Designing a small binder for a Vibrio YdcF protein

Our target is a YdcF family protein from Vibrio, possibly one domain of it. The site is a patch of helices and neighbouring loops, with both charged and hydrophobic side chains.

The target sequence is: MQHTLILALGKRLVNNQLTLEGESRVSALVEWLAAKQFSNPVIGFCGGYTGGQSVSEASAMADAFIQQCLKRGLNPSEMTLVLEQESTNTIENIECMAQALIDKGIFTAGADIDVIFASNDYHLKRIFEIQSLMDEQGLLRVLKQRCAEHGLNLHIDSSLGHHILAPYPYCCDRAALFLLMDEITPYRV

We start from this helical minibinder of 66 residues: MSKVEKIKKYLKENGLEELIPKLDKWVKINERIADWALFEVENHDKDSVIDFFDDIGAAVEKYGLR

Computed backbone of the complex, before any changes:
Amino acid sequence: MQHTLILALGKRLVNNQLTLEGESRVSALVEWLAAKQFSNPVIGFCGGYTGGQSVSEASAMADAFIQQCLKRGLNPSEMTLVLEQESTNTIENIECMAQALIDKGIFTAGADIDVIFASNDYHLKRIFEIQSLMDEQGLLRVLKQRCAEHGLNLHIDSSLGHHILAPYPYCCDRAALFLLMDEITPYRV
Amino acid sequence: MSKVEKIKKYLKENGLEELIPKLDKWVKINERIADWALFEVENHDKDSVIDFFDDIGAAVEKYGLR
């Protein structure tokens, strides 16, 4: 059976609260879900405690997600929400979420899982560029390998358009927006 | 000023000079890292720069960015 796993990647909090960037990731996810009609989505929120914060990035995103869903007319109780609260970087986001899914028994061994990332446009672009530069050991291959060791078959599309891209929220004018668009393509020397 | 020199200037001015040896090591592995670091220092706040260095550190040190 084909399953969908949405992975919302964490952003550092400020004063135990989401930044505009973190909020934008949640808003993009909520709007994407409102436009789609997925049966029983599984949504993982990734990110632990950084910078001496007393709230995890995952829990802050999940709380904001629930509130935004309710305002948007979505019912988060019909979704499966998973918190991964041990990671402190993007690679650990991936590794720790795989372990959390396994520990909670969300998917049975042999499941085929289509993975959709939710994060800012610049961030996902960089993740896929890092994957490209790691050759045979690509970053996203680590996620697939870790899950496969526990019987989960992850399918991760390398096309950015498959994923949930939150526009970088700090671009305040047209020139800054064009710079961000340039930074989404391969960087020039 | 070169990309690396601009990045180092930012790190020194913002109390992040302990990251300079990491930057130097990583850029020797792959010059692309300087492009990403320059984006961060020019367009993001200090906390995002710190997060970027944590992400690259994990990529280089755990999985061998090449």

Every structure and binding outcome here is computed rather than measured. Each design makes substitutions in the best binder so far, which we call the reference.

We begin with asparagine 30 to leucine, and the design scores far below the reference. The asparagine sits in a loop and only grazes the target's Leu133. Leucine might seem a natural partner, but no reliable complex is predicted, and that faint contact doesn't explain why.

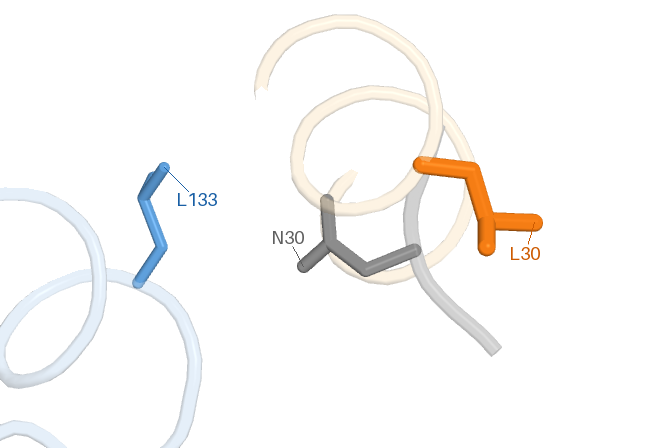
Asparagine 30 to leucine near the target's Leu133, with the old side chain gray, the new one orange and target residues blue. Only one of the repeated predictions is pictured each time, with dashes for its possible hydrogen bonds; the text counts only contacts that most of the models share.

Asparagine 30 to isoleucine also gives a much poorer predicted binder, again without a trustworthy pose. Perhaps the loop needs asparagine's polarity or backbone preferences.

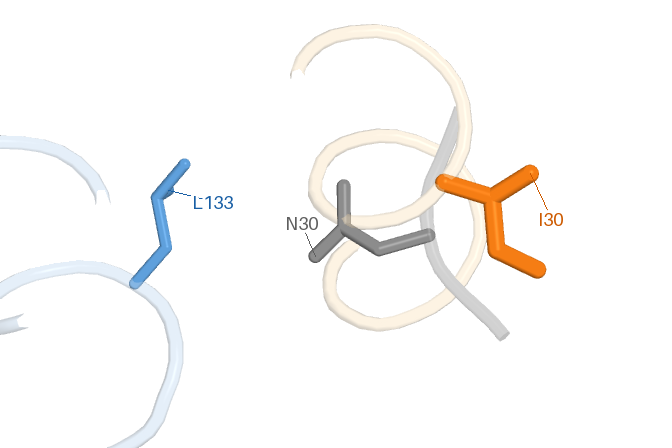
Asparagine 30 to isoleucine, beside the target's Leu133.

Now we combine lysine 3 to asparagine, arginine 32 to isoleucine and aspartate 51 to proline. This scores far below the reference. The lysine has no regular target contact, but the arginine forms a salt bridge with the target's Glu129, and the aspartate with its Arg12. Both charges go, and proline may disrupt helix 4. No dependable pose emerges, and we can't single out a cause.

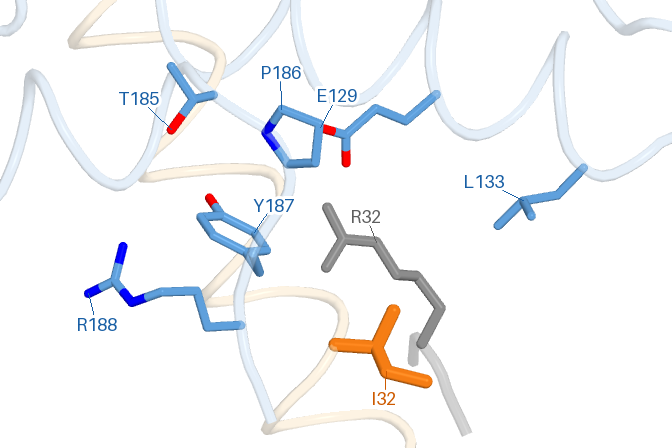
Arginine 32 to isoleucine, overlaid on the reference pose near the target's Glu129 and Leu133.

Glutamate 42 to histidine makes a better predicted binder and becomes the reference. Neither side chain at this helix 3 position steadily touches the target. Nearby, the binder's Trp36 and Phe39 gain packing on the target's Tyr122 and Tyr168 respectively, while its Arg32 leaves the target's Leu133. Any benefit seems indirect.

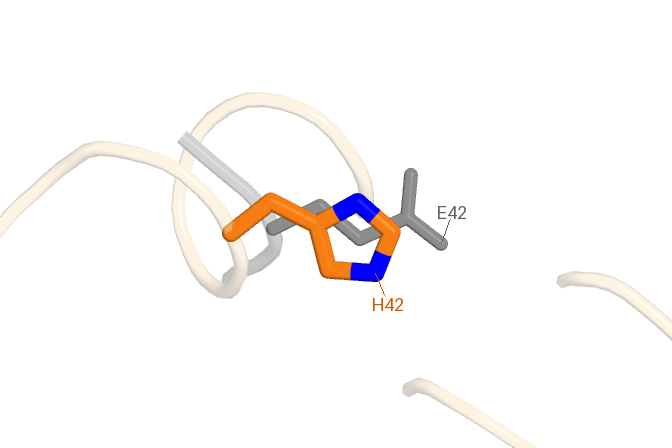
Glutamate 42 to histidine, with no target residue close enough to draw.

With phenylalanine 39 to asparagine, aspartate 51 to glycine and aspartate 55 to asparagine, the design falls far below the reference. The phenylalanine ring lies against the target's Tyr122, Tyr168, Ala175 and Leu179. The aspartates pair with its Arg12 and Arg126, and the binder's Asp55 also hydrogen-bonds to the target's Thr90. Losing a ring and two charges together may explain why no convincing complex forms in the prediction.

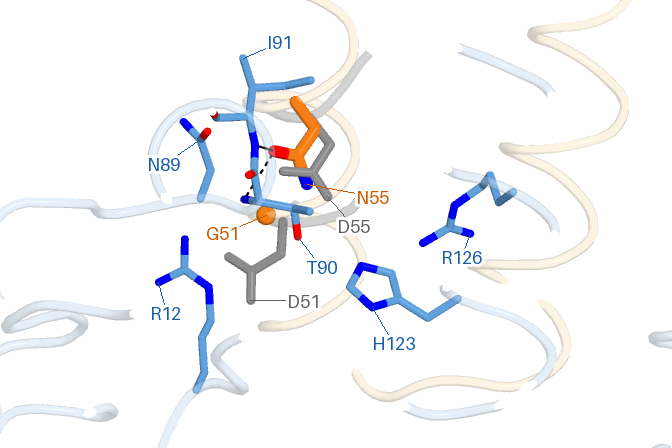
Aspartate 55 to asparagine and aspartate 51 to glycine, with the target's Arg12, Thr90 and Arg126.

Next come tryptophan 26 to tyrosine, tryptophan 36 to methionine and histidine 44 to threonine. The result is a far better predicted binder, and we carry all three forward. Position 26 stays off the interface. In helix 3, tryptophan spans the target's Tyr122, Lys125, Arg126, Glu129 and Leu180, whereas methionine rests on its Glu129 and Leu133. In the following loop, threonine keeps histidine's packing on the target's Tyr122 but gives up hydrogen bonds to Glu21 and Tyr168.

The pose shifts, with the binder's Arg32 trading the target's Glu129 for Ser132, and its Phe39 settling on the target's Lys125. Smaller side chains may let the binder seat better, though no one substitution can take the credit.

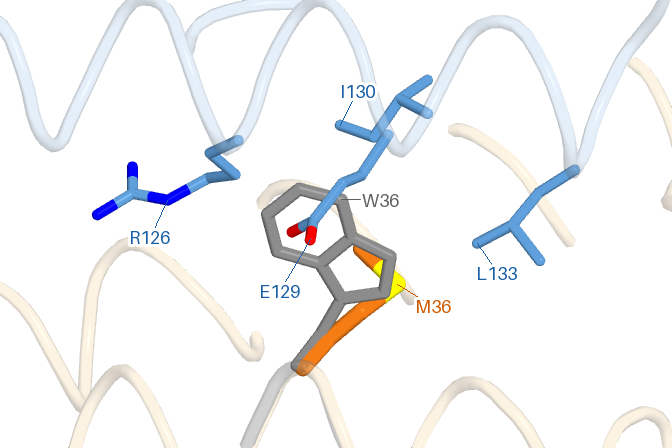
Tryptophan 36 to methionine, with the old binder overlaid on the new pose near the target's Glu129 and Leu133.

Threonine 44 to glycine scores far below this reference. Packing on the target's Tyr122 disappears, leaving a glancing contact with its Arg174, and the binder's Ser48 loses a hydrogen bond to the target's Lys11. The threonine probably both supplies a contact and steadies the loop.

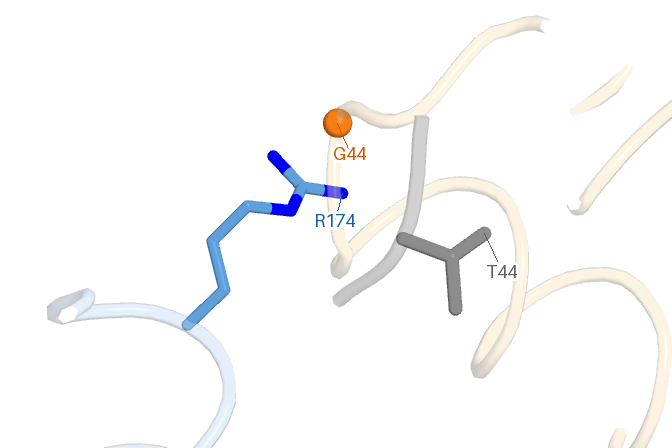
Threonine 44 to glycine, with the old binder overlaid on the new pose near the target's Arg174.

Tyrosine 63 to aspartate, in helix 4, gives a poorer predicted binder. The tyrosine packs against the target's Ile91, Glu95, Met134 and Val142, and hydrogen-bonds to Glu95 and Arg146. Aspartate reaches only Met134. A short, charged side chain seems ill suited to this partly hydrophobic patch.

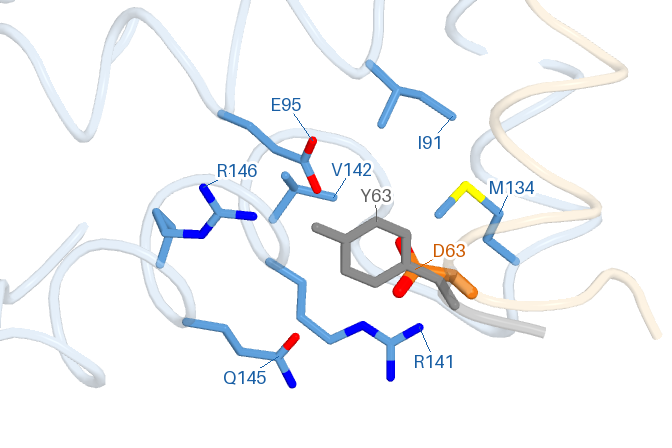
Tyrosine 63 to aspartate, among the target's Ile91, Glu95, Met134, Val142 and Arg146.

Pairing phenylalanine 39 to tyrosine with glutamate 40 to leucine puts the design well below the reference, by a large margin. The new ring still lies on the target's Lys125 and adds Leu177. Leucine, however, only brushes the target's Arg126, where glutamate makes a salt bridge. That loss is the likelier cause, although the substitutions aren't separated.

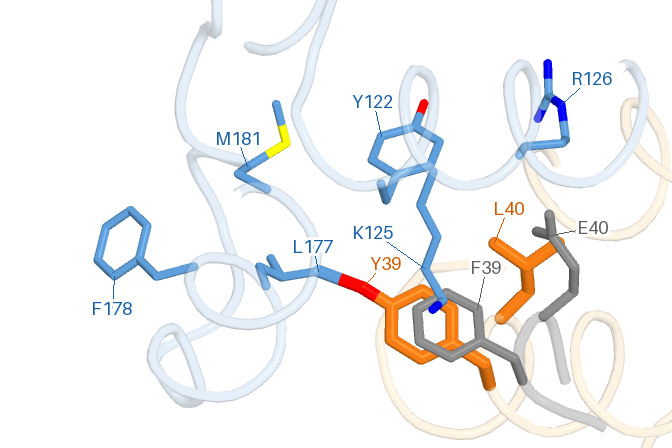
Phenylalanine 39 to tyrosine and glutamate 40 to leucine, near the target's Lys125, Arg126 and Leu177.

Isoleucine 33 to threonine scores about level with the reference, which we keep. Packing from helix 3 onto the target's Leu133 fades to a light touch, so this contact appears to matter little by itself.

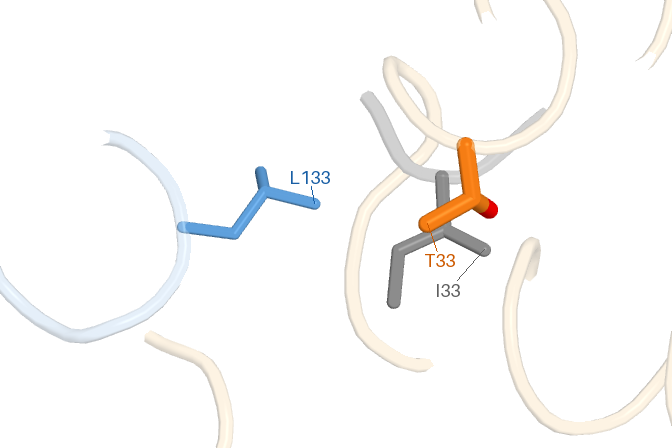
Isoleucine 33 to threonine, next to the target's Leu133.

Lysine 3 to serine together with aspartate 51 to glycine yields a better predicted binder, and both substitutions enter the reference. Position 3, in helix 1, makes no steady target contact either way. Glycine gives up the salt bridge to the target's Arg12 and scarcely reaches its Arg126. These contacts don't explain the gain, but they suggest that this bridge is dispensable.

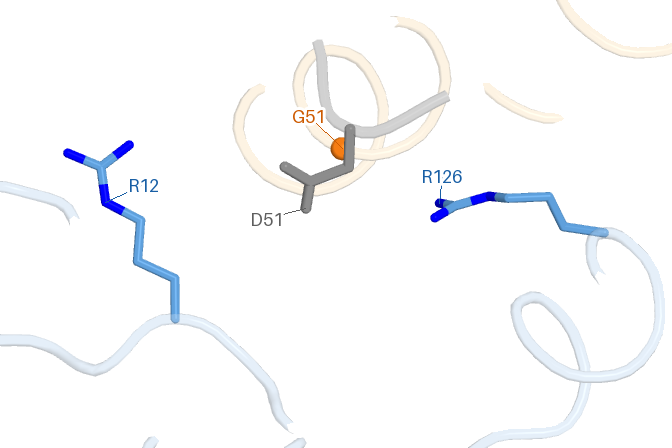
Aspartate 51 to glycine, with the target's Arg12 and Arg126.

For threonine 44 to tryptophan, the outcome is a much poorer predicted binder. The large ring keeps the target's Tyr122 and adds its Tyr168, Cys172 and Leu180, so more contact isn't necessarily better. Taken with glycine and histidine, this suggests that the loop is best served by a compact side chain.

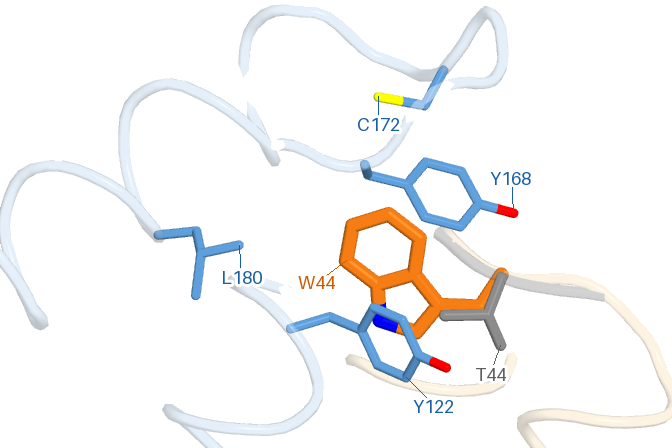
Threonine 44 to tryptophan, among the target's Tyr122, Tyr168, Cys172 and Leu180.

A design with alanine 34 to valine, glutamate 40 to tyrosine and glycine 51 to aspartate scores far below the reference. Position 34 stays clear of the target, and the aspartate pairs with the target's Lys11 and Arg12. Tyrosine packs on the target's Tyr122 and Arg126, hydrogen-bonding to the former's backbone, while the binder's Ser48 loses contacts with both. Again the salt bridge from position 40 is gone, which may outweigh the new contacts.

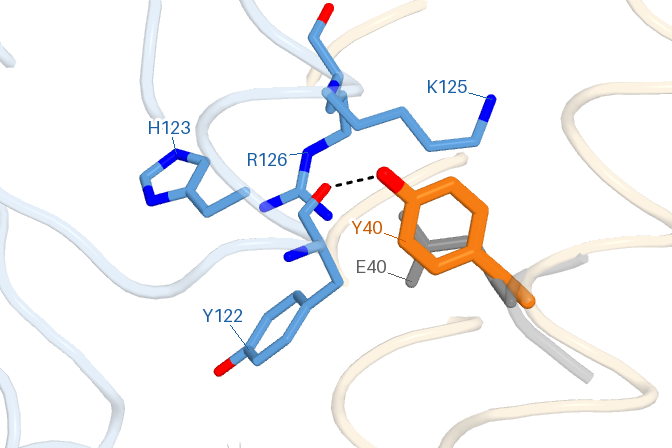
Glutamate 40 to tyrosine, near the target's Tyr122 and Arg126.

Take isoleucine 33 to alanine with tyrosine 63 to leucine, and we get a far poorer predicted binder. Its placement is uncertain. Alanine offers less to the target's Leu133, and leucine cannot make tyrosine's hydrogen bonds to the target's Glu95 and Arg146. The single substitutions point toward position 63, though alanine may contribute.

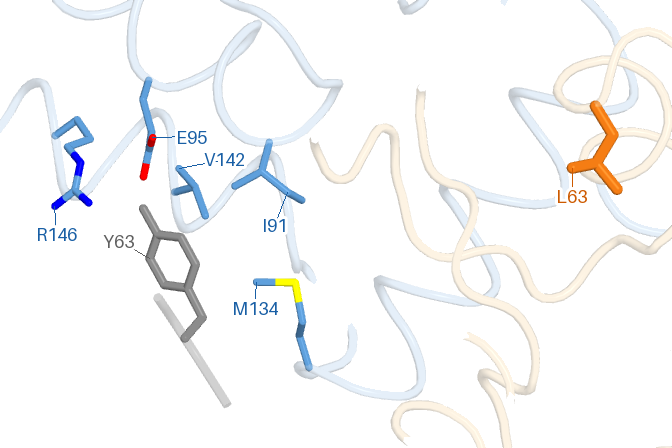
Tyrosine 63 to leucine, overlaid on the reference pose near the target's Ile91, Glu95, Met134 and Arg146.

Isoleucine 33 to leucine, phenylalanine 52 to serine and isoleucine 56 to phenylalanine together score far below the reference. The original side chains rest on the target's Leu133, Arg126 and Ile130, respectively. Removing one ring from helix 4 and adding another a turn later may spoil the fit, but without a reliable pose we can't tell.

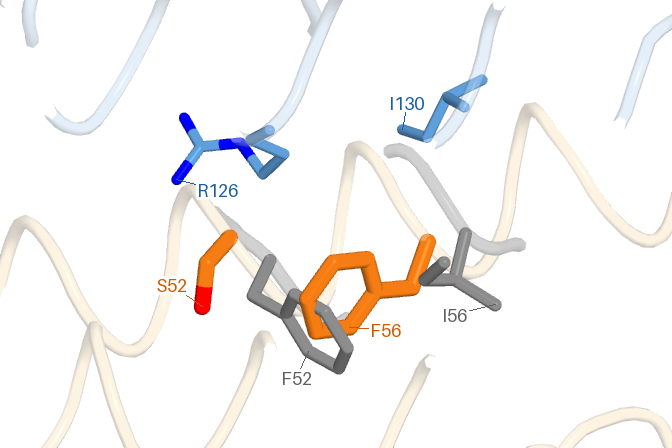
Isoleucine 56 to phenylalanine and phenylalanine 52 to serine, with the target's Arg126 and Ile130.

Glutamate 40 to arginine with aspartate 47 to serine is a much poorer predicted binder. Arginine finds the target's Glu129 but brings a positive charge close to its Arg126. Serine, in helix 4, drops a salt bridge to the target's Arg12, and the binder's Thr44 and Ser48 lose contacts too. Both substitutions remove an acid facing a target arginine, so either could be responsible.

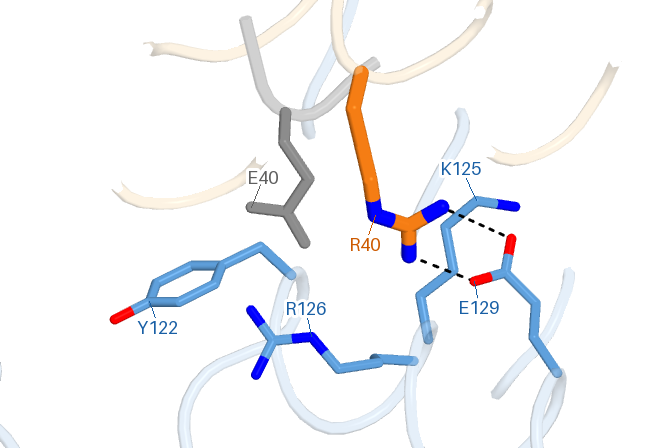
Glutamate 40 to arginine, near the target's Arg126 and Glu129.

The best design therefore carries Ser3, Tyr26, Met36, His42, Thr44 and Gly51. It scores far above the start, with a confidently predicted interface.

Its sequence is: MSSVEKIKKYLKENGLEELIPKLDKYVKINERIADMALFEVHNTDKDSVIGFFDDIGAAVEKYGLR

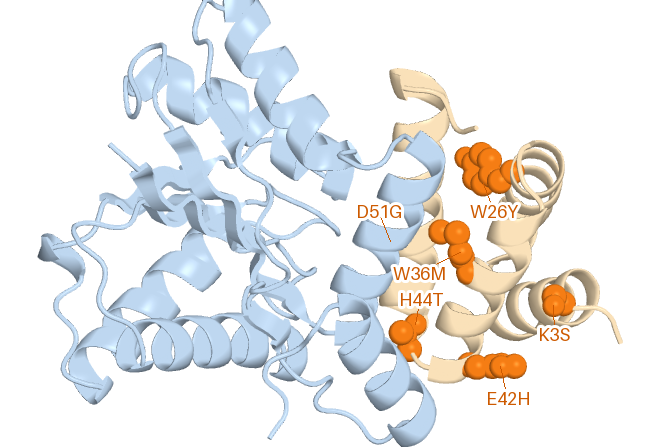
The final complex, with the target pale blue, the binder pale orange and side chains that differ from the start as orange spheres.

So what does this target want? The predictions favor acids at binder positions 40 and 55 facing the target's Arg126, and at 47 facing its Arg12, although these were only changed alongside other residues. They favor the binder's Tyr63, with a ring for the patch around the target's Ile91 and Met134 and a hydroxyl for hydrogen bonding, and a compact threonine at binder position 44 against the target's Tyr122.

Between these, the favored design lays its Met36, Phe39, Phe52 and Ile56 along the target helix running from Lys125 to Leu133. Binder position 33 tolerates threonine, and 51 needs no acid. The predictions argue against leucine or isoleucine at binder position 30, glycine or tryptophan at 44, aspartate at 63, and combinations that remove the glutamate at 40.